Side-chain substitutions in a nanobody modelled against an EthD domain-containing protein

The starting design was a nanobody (VHH) of 121 residues for which modelling found no reliable placement on its target, an EthD domain-containing protein from an Actinomycetes bacterium. All structures and outcomes described here were computed, and none was measured in an assay.

Target sequence, possibly a single domain of the protein: MVKLVFVAYRKKGMTHEEYVERLKVHAELVMTVKDVTRMRKYVQVHPLPGDANVQFLAARGMTLDDMPDGMAEVWWDSVEDMYAGFSGEEGAKAAQLLVEDEARFLDVDRCIAFLADDKVIFDFGHERA

Starting nanobody sequence: QVQLQESGGGLVQPGGSLRLSCAASGRTSSVYSMSWFRQAPGKEREFVAVAFSKWGMTFYADSVQGRFTVSRDDAKNTVYLQMNSLKPEDTAVYYCAIRQLDDNDEPVEYWGQGTQVTVSS

In silico complex, binder last:
Amino acid sequence: MVKLVFVAYRKKGMTHEEYVERLKVHAELVMTVKDVTRMRKYVQVHPLPGDANVQFLAARGMTLDDMPDGMAEVWWDSVEDMYAGFSGEEGAKAAQLLVEDEARFLDVDRCIAFLADDKVIFDFGHERA
Amino acid sequence: QVQLQESGGGLVQPGGSLRLSCAASGRTSSVYSMSWFRQAPGKEREFVAVAFSKWGMTFYADSVQGRFTVSRDDAKNTVYLQMNSLKPEDTAVYYCAIRQLDDNDEPVEYWGQGTQVTVSS
Repeated sequence: MVKLVFVAYRKKGMTHEEYVERLKVHAELVMTVKDVTRMRKYVQVHPLPGDANVQFLAARGMTLDDMPDGMAEVWWDSVEDMYAGFSGEEGAKAAQLLVEDEARFLDVDRCIAFLADDKVIFDFGHERA
Repeated sequence: QVQLQESGGGLVQPGGSLRLSCAASGRTSSVYSMSWFRQAPGKEREFVAVAFSKWGMTFYADSVQGRFTVSRDDAKNTVYLQMNSLKPEDTAVYYCAIRQLDDNDEPVEYWGQGTQVTVSS
């Protein structure tokens, strides 16, 4: 499988709460196009609220400067399936709807996106027999 | 107001190539997609290709995949369509379109007047 990693920054003047509400609307749009676009999994990554990030970053000598508002991960079976999902009339319409909606609440020029392949170094899973 | 100027159409033999251009002028702001459509006589207008402004993502209709390449020059607000291995069924009027958000974050779509591509022996 391959995945898209999308590092999100909200539009200037938007509160974090407004961003979270818009992200819910965006997730509903993703649900309507997931089959046409061949998406296999969609995960929203939300920074923890409160002091957790402040404490973690301070312990590492890092700051909250330029911390993103969140991240999204979307998986496909392959790069070929991803391109096939966005190709053709229905796929291209889905891509336009997604990009259009992103432009309504994201500072697109600051956002970073890349395709990735996971290399699992360890994973204990649920089974602890 | 945005105006689109298409160019590069013409007559070509099967197996030949053409490169279409479409330049956008006027009040352009945050153009997020530039696309090509075509319409053959007696048929509905159909999607050909799209190029998005972020990440250089491009997508194609199944009928042109591997033969056509869309690209854009954002500094010139221009989209290109390189058409290779042309077939008679590619004969159509080719239209470019752009989509952007207006000052109220509402989607706005602009279309060119079209350029004729004819693939014939």

Residues were numbered sequentially along each chain, without an antibody numbering scheme. Every substitution was made in the binder, and each variant was compared with the template, the best design up to that point.

1. The variant combining Phe52→Thr in CDR2 with Asp105→Glu in CDR3 was predicted to engage the target less strongly than the starting template. It exchanged an aromatic ring for a small polar group and lengthened an acidic side chain. Neither design could be placed reliably, so contacts offered no explanation, and both substitutions were discarded.

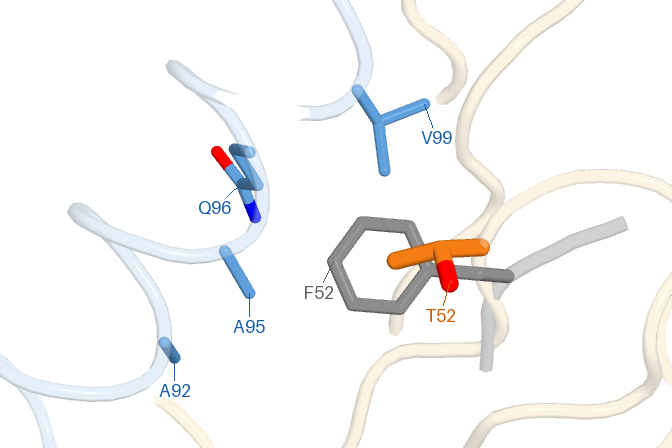
Phe52→Thr near target Ala92, Ala95, Gln96 and Val99, with the old side chain in gray, the new one in orange and target residues in blue. Dashes in these pictures mark polar contacts in a single prediction; only those that persist from model to model count as bonds in the text.

2. With Tyr32→Ile and Met34→Val, both in CDR1, the binder was expected to bind more strongly than the template. A defined interface emerged, in which Ile32 lay against Val99 and Glu100 on a target helix. Val34 made no consistent contact with the target, so any contribution from it was presumably indirect. The gain could not be assigned to either substitution, and both entered the template.

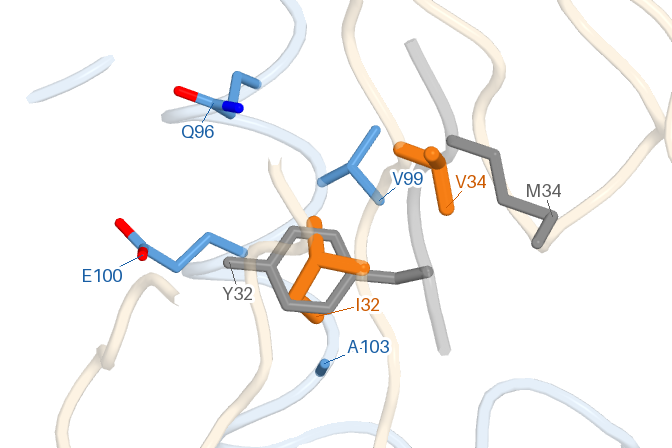
Tyr32→Ile and Met34→Val, shown with target Gln96, Val99, Glu100 and Ala103.

3. For Ile32→Glu with Phe52→Tyr, the computed effect on binding was strongly negative. In the template, Ile32 had touched target Val99 and Glu100, and Phe52 had rested on target Ala95, Gln96 and Val99, but the variant had no dependable placement. A carboxylate beside target Glu100 or a hydroxyl on a largely nonpolar patch could each have been costly. The template was retained.

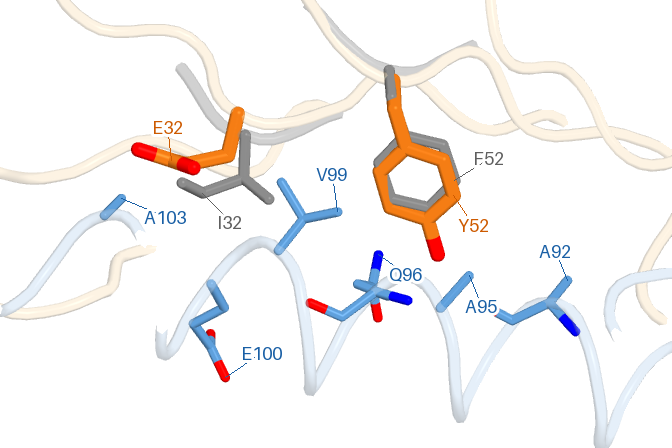
Ile32→Glu and Phe52→Tyr, overlaid on the earlier design's pose, with target Ala92, Ala95, Gln96, Val99, Glu100 and Ala103.

4. The Pro107→Val variant, altered in CDR3, engaged the target about as strongly as the template in the prediction. Valine, also small and nonpolar, met target Glu100 as proline had. A backbone hydrogen bond between binder Asp105 and target Arg104 disappeared without evident net cost. The substitution was not adopted at this step.

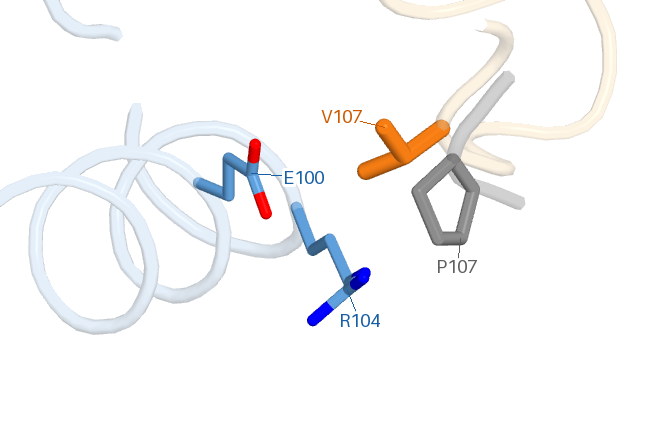
Pro107→Val beside target Glu100 and Arg104.

5. When Pro107→Val was paired with Thr58→Ala in CDR2, predicted binding was stronger than the template's. Val107 again lay against target Glu100, and neither threonine nor alanine at position 58 made lasting contact, but the neighbouring binder Phe59 now reached target Ala95. Since Pro107→Val alone had been neutral, the gain pointed to Ala58, at least alongside Val107, perhaps because it let Phe59 settle closer. Both substitutions were carried forward.

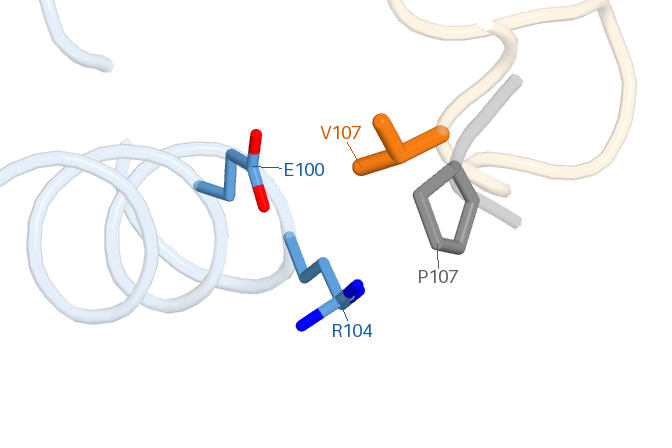
Pro107→Val with target residues Glu100 and Arg104.

6. Phe52→Ala gave a negative computed outcome for binding. The phenyl ring had spanned target Ala95, Gln96 and Val99, whereas the methyl group of alanine reached only Val99. The loss probably reflected poorer coverage of this helix face, and Phe52 was kept.

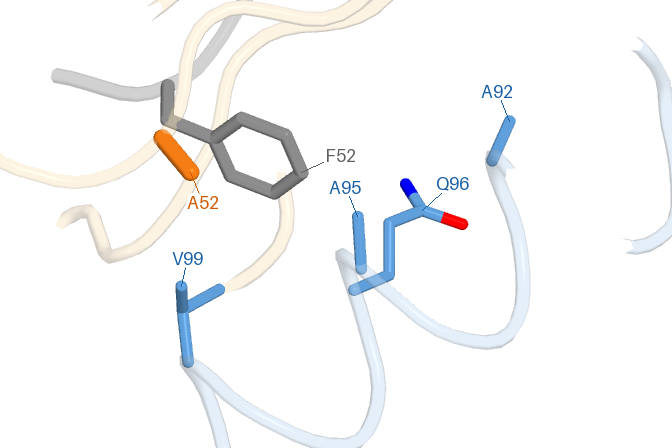
Phe52→Ala opposite target Ala92, Ala95, Gln96 and Val99.

7. The Lys54→Arg variant, altered in CDR2, was modelled as engaging the target about as strongly as the template. Lysine had leaned on target Val108. Arginine kept that contact, hydrogen-bonded to the Val108 backbone and formed a salt bridge with target Asp109, while binder Trp55 gained contact with target Cys111. These additions brought no clear benefit, possibly because desolvating and ordering the side chain offset them. Lys54 remained.

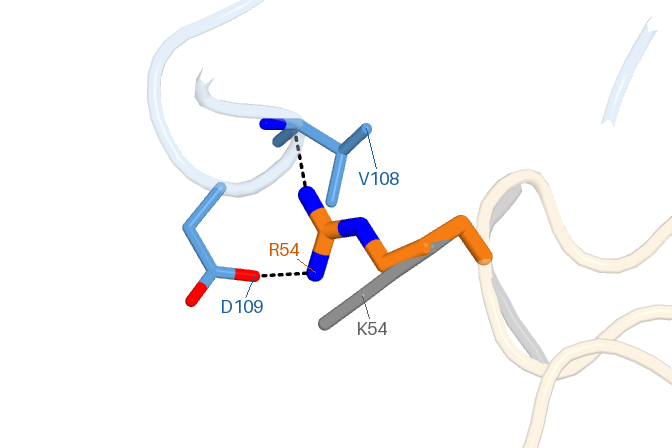
Lys54→Arg next to target Val108 and Asp109.

8. With Phe52→Tyr alone, the binder was expected to bind far less strongly than the template. The contacts of Phe52 with target Ala95, Gln96 and Val99 gave way to an uncertain placement of the whole nanobody. As only a hydroxyl had been added, the site appeared to lack either room or a polar partner for it. This substitution might therefore have sufficed for the loss in variant 3, and it was again discarded.

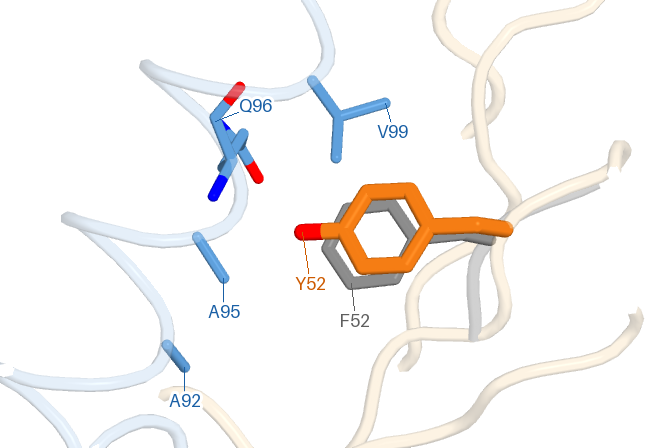
Phe52→Tyr facing target Ala92, Ala95, Gln96 and Val99.

9. For Phe59→Met in CDR2 with Arg99→Gln in CDR3, the computed outcome was strongly negative. Phe59 had nestled against target Tyr83, Phe86 and Ala95. Binder Arg99 had touched target Gln96 and formed a salt bridge with target Glu100, despite the nearby positive charge of target Lys93. The variant, which could not be positioned reliably, lacked both the ring and the charge, and their effects were not separable. Neither substitution was kept.

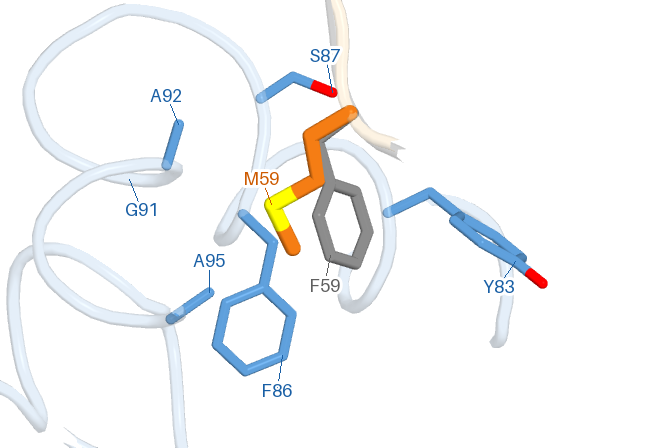
Phe59→Met, overlaid on the earlier design's pose, with target Tyr83, Phe86, Ser87, Gly91, Ala92 and Ala95.

10. The variant carrying Phe52→Ile and Phe59→Trp was predicted to engage the target far less strongly than the template. No trustworthy arrangement replaced the contacts of Phe52 with target Ala95, Gln96 and Val99, or those of Phe59 with target Tyr83, Phe86 and Ala95. Both new side chains were hydrophobic, which suggested that shape mattered at one or both positions. The template stood.

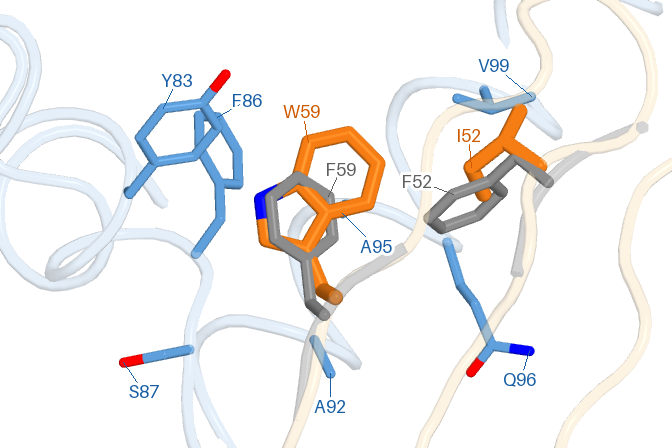
Phe52→Ile and Phe59→Trp among target Tyr83, Phe86, Ser87, Ala92, Ala95, Gln96 and Val99.

11. With Phe59→Leu and Asp105→Ser, modelled binding was weaker than the template's. Leucine kept contact with target Phe86 and gained Ala92, but lost Tyr83 and Ala95. Asp105 had formed a salt bridge with target Lys11, whereas serine only grazed Lys11 and Arg104. Either loss could have contributed, and a new hydrogen bond from binder Asp62 to the backbone of target Gly88 did not compensate. Both substitutions were set aside.

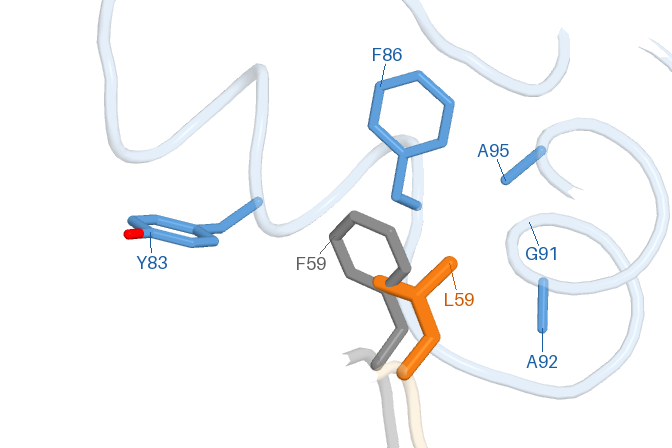
Phe59→Leu near target Tyr83, Phe86, Gly91, Ala92 and Ala95.

12. The computed effect of Arg99→Tyr on binding was strongly negative. Tyrosine still touched target Gln96 and removed the like-charge pairing with target Lys93, but it gave up the salt bridge to target Glu100. The hydrogen bond from binder Ser33 to target Gln96 was also lost. These polar interactions seemed to outweigh any repulsion from Lys93, a reading consistent with variant 9, and Arg99 was retained.

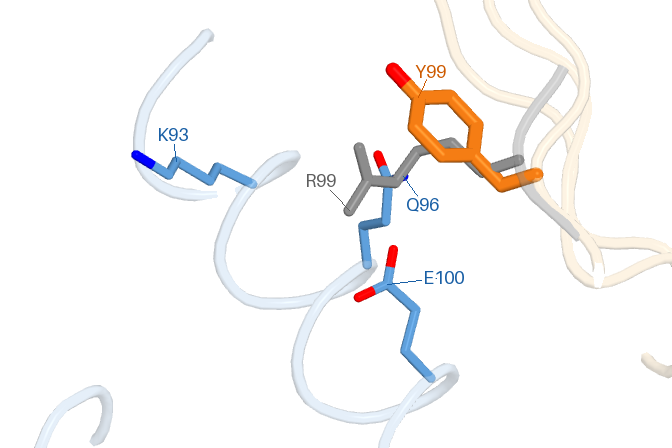
Arg99→Tyr with target Lys93, Gln96 and Glu100.

13. The Phe52→Ser and Phe59→Leu variant was predicted to engage the target far less strongly than the template. With both rings removed from the surface running from target Tyr83 to Val99, the nanobody had no settled position. Leu59 had allowed a defined interface in variant 11, which cast suspicion on the small, polar Ser52 or on the combination, although those variants also differed at position 105. The template was unchanged.

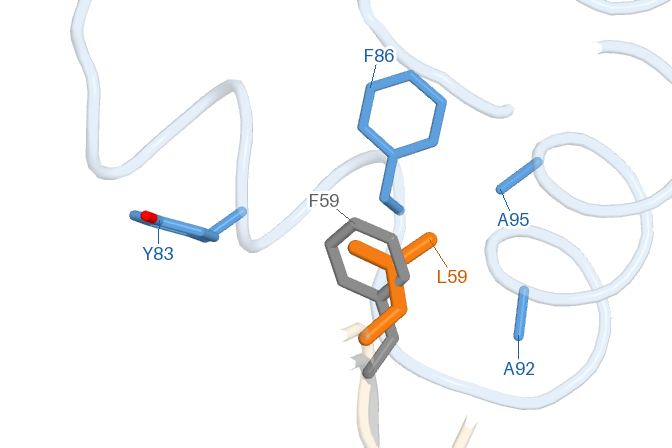
Phe59→Leu beside target Tyr83, Phe86, Ala92 and Ala95.

14. With Ile32→Tyr, which restored the starting residue, the binder was expected to bind more strongly than the template. Isoleucine had touched target Val99 and Glu100, while tyrosine made no persistent contact. However, binder Val31 now met target Ala103 and Val108, and binder Leu101 met target Glu100, suggesting that the loops had found a better seating. Ile32 was thus dispensable in this background, which hinted that Val34 had mattered in variant 2. Tyr32 entered the template.

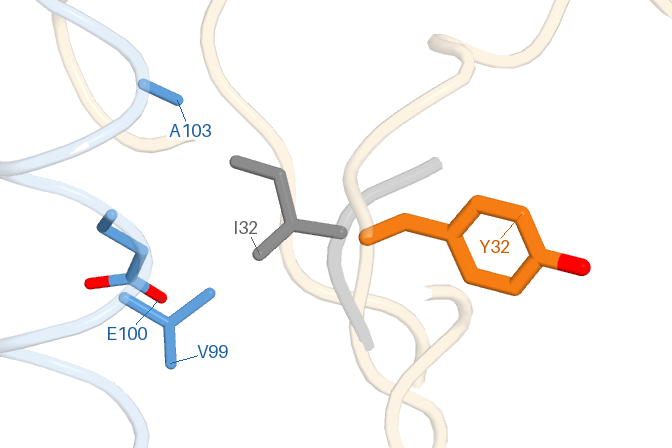
Ile32→Tyr near target Val99, Glu100 and Ala103.

15. For Phe52→Trp, the computed outcome was strongly negative. Tryptophan touched target Ala95, Gln96 and Val99 just as phenylalanine had, but binder Leu101 and Val107 both lost contact with target Glu100. The larger ring may have shifted the nanobody enough to loosen CDR3. Phe52 was kept.

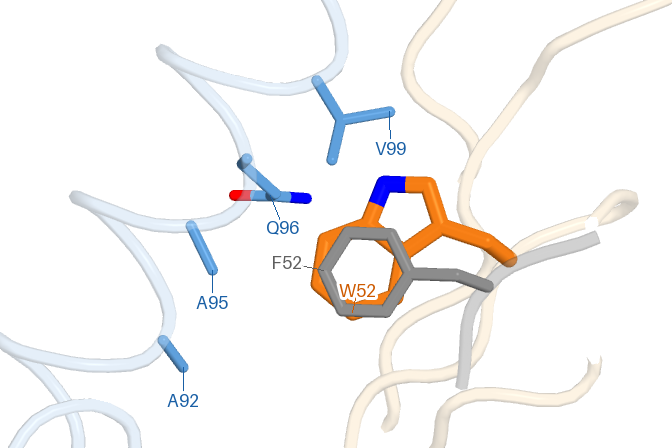
Phe52→Trp against target Ala92, Ala95, Gln96 and Val99.

The best design overall was variant 14, which differed from the start by Met34→Val, Thr58→Ala and Pro107→Val. Its interface was modelled with confidence, and its predicted binding was far stronger than that of the starting design.

Final nanobody sequence: QVQLQESGGGLVQPGGSLRLSCAASGRTSSVYSVSWFRQAPGKEREFVAVAFSKWGMAFYADSVQGRFTVSRDDAKNTVYLQMNSLKPEDTAVYYCAIRQLDDNDEVVEYWGQGTQVTVSS

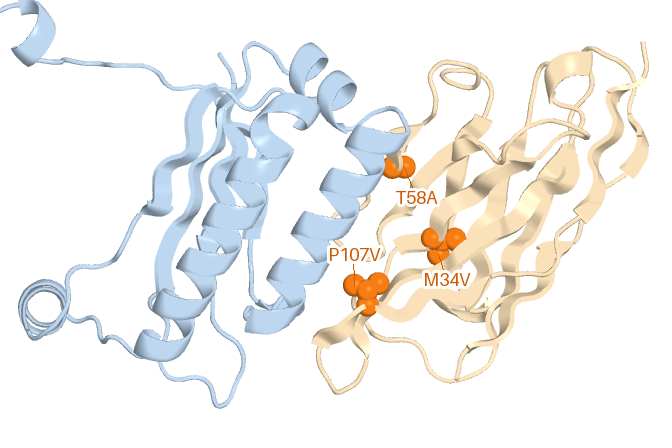
The whole final complex, with the target in pale blue, the binder in pale orange and side chains differing from the start as orange spheres.

Taken together, the predictions favored a binder that covered the helical surface from target Tyr83 to Asp109. They preferred phenylalanine at binder position 52, over target Ala95, Gln96 and Val99, where alanine, tyrosine and tryptophan each fared worse alone. Arginine was favored at binder position 99, paired with target Glu100. Phenylalanine was also the safest choice at binder position 59, against target Tyr83, Phe86 and Ala95, although it was only ever replaced alongside another substitution, as was binder Asp105, which finally contacted target Arg104.

Around this core, binder Ser33 and Ser35 hydrogen-bonded to target Gln96, and binder Val31, Phe47, Val50, Trp55 and Leu101 supplied nonpolar contacts, none of them tested by substitution. Lysine or arginine served at binder position 54, near target Asp109, and proline or valine at 107. Away from direct contact, the predictions favored Tyr32, Ala58 and, less certainly, Val34 in the binder. They argued against shrinking, enlarging or adding polarity to the ring at position 52, against removing the charge at 99, and against assuming that additional contacts meant a better design.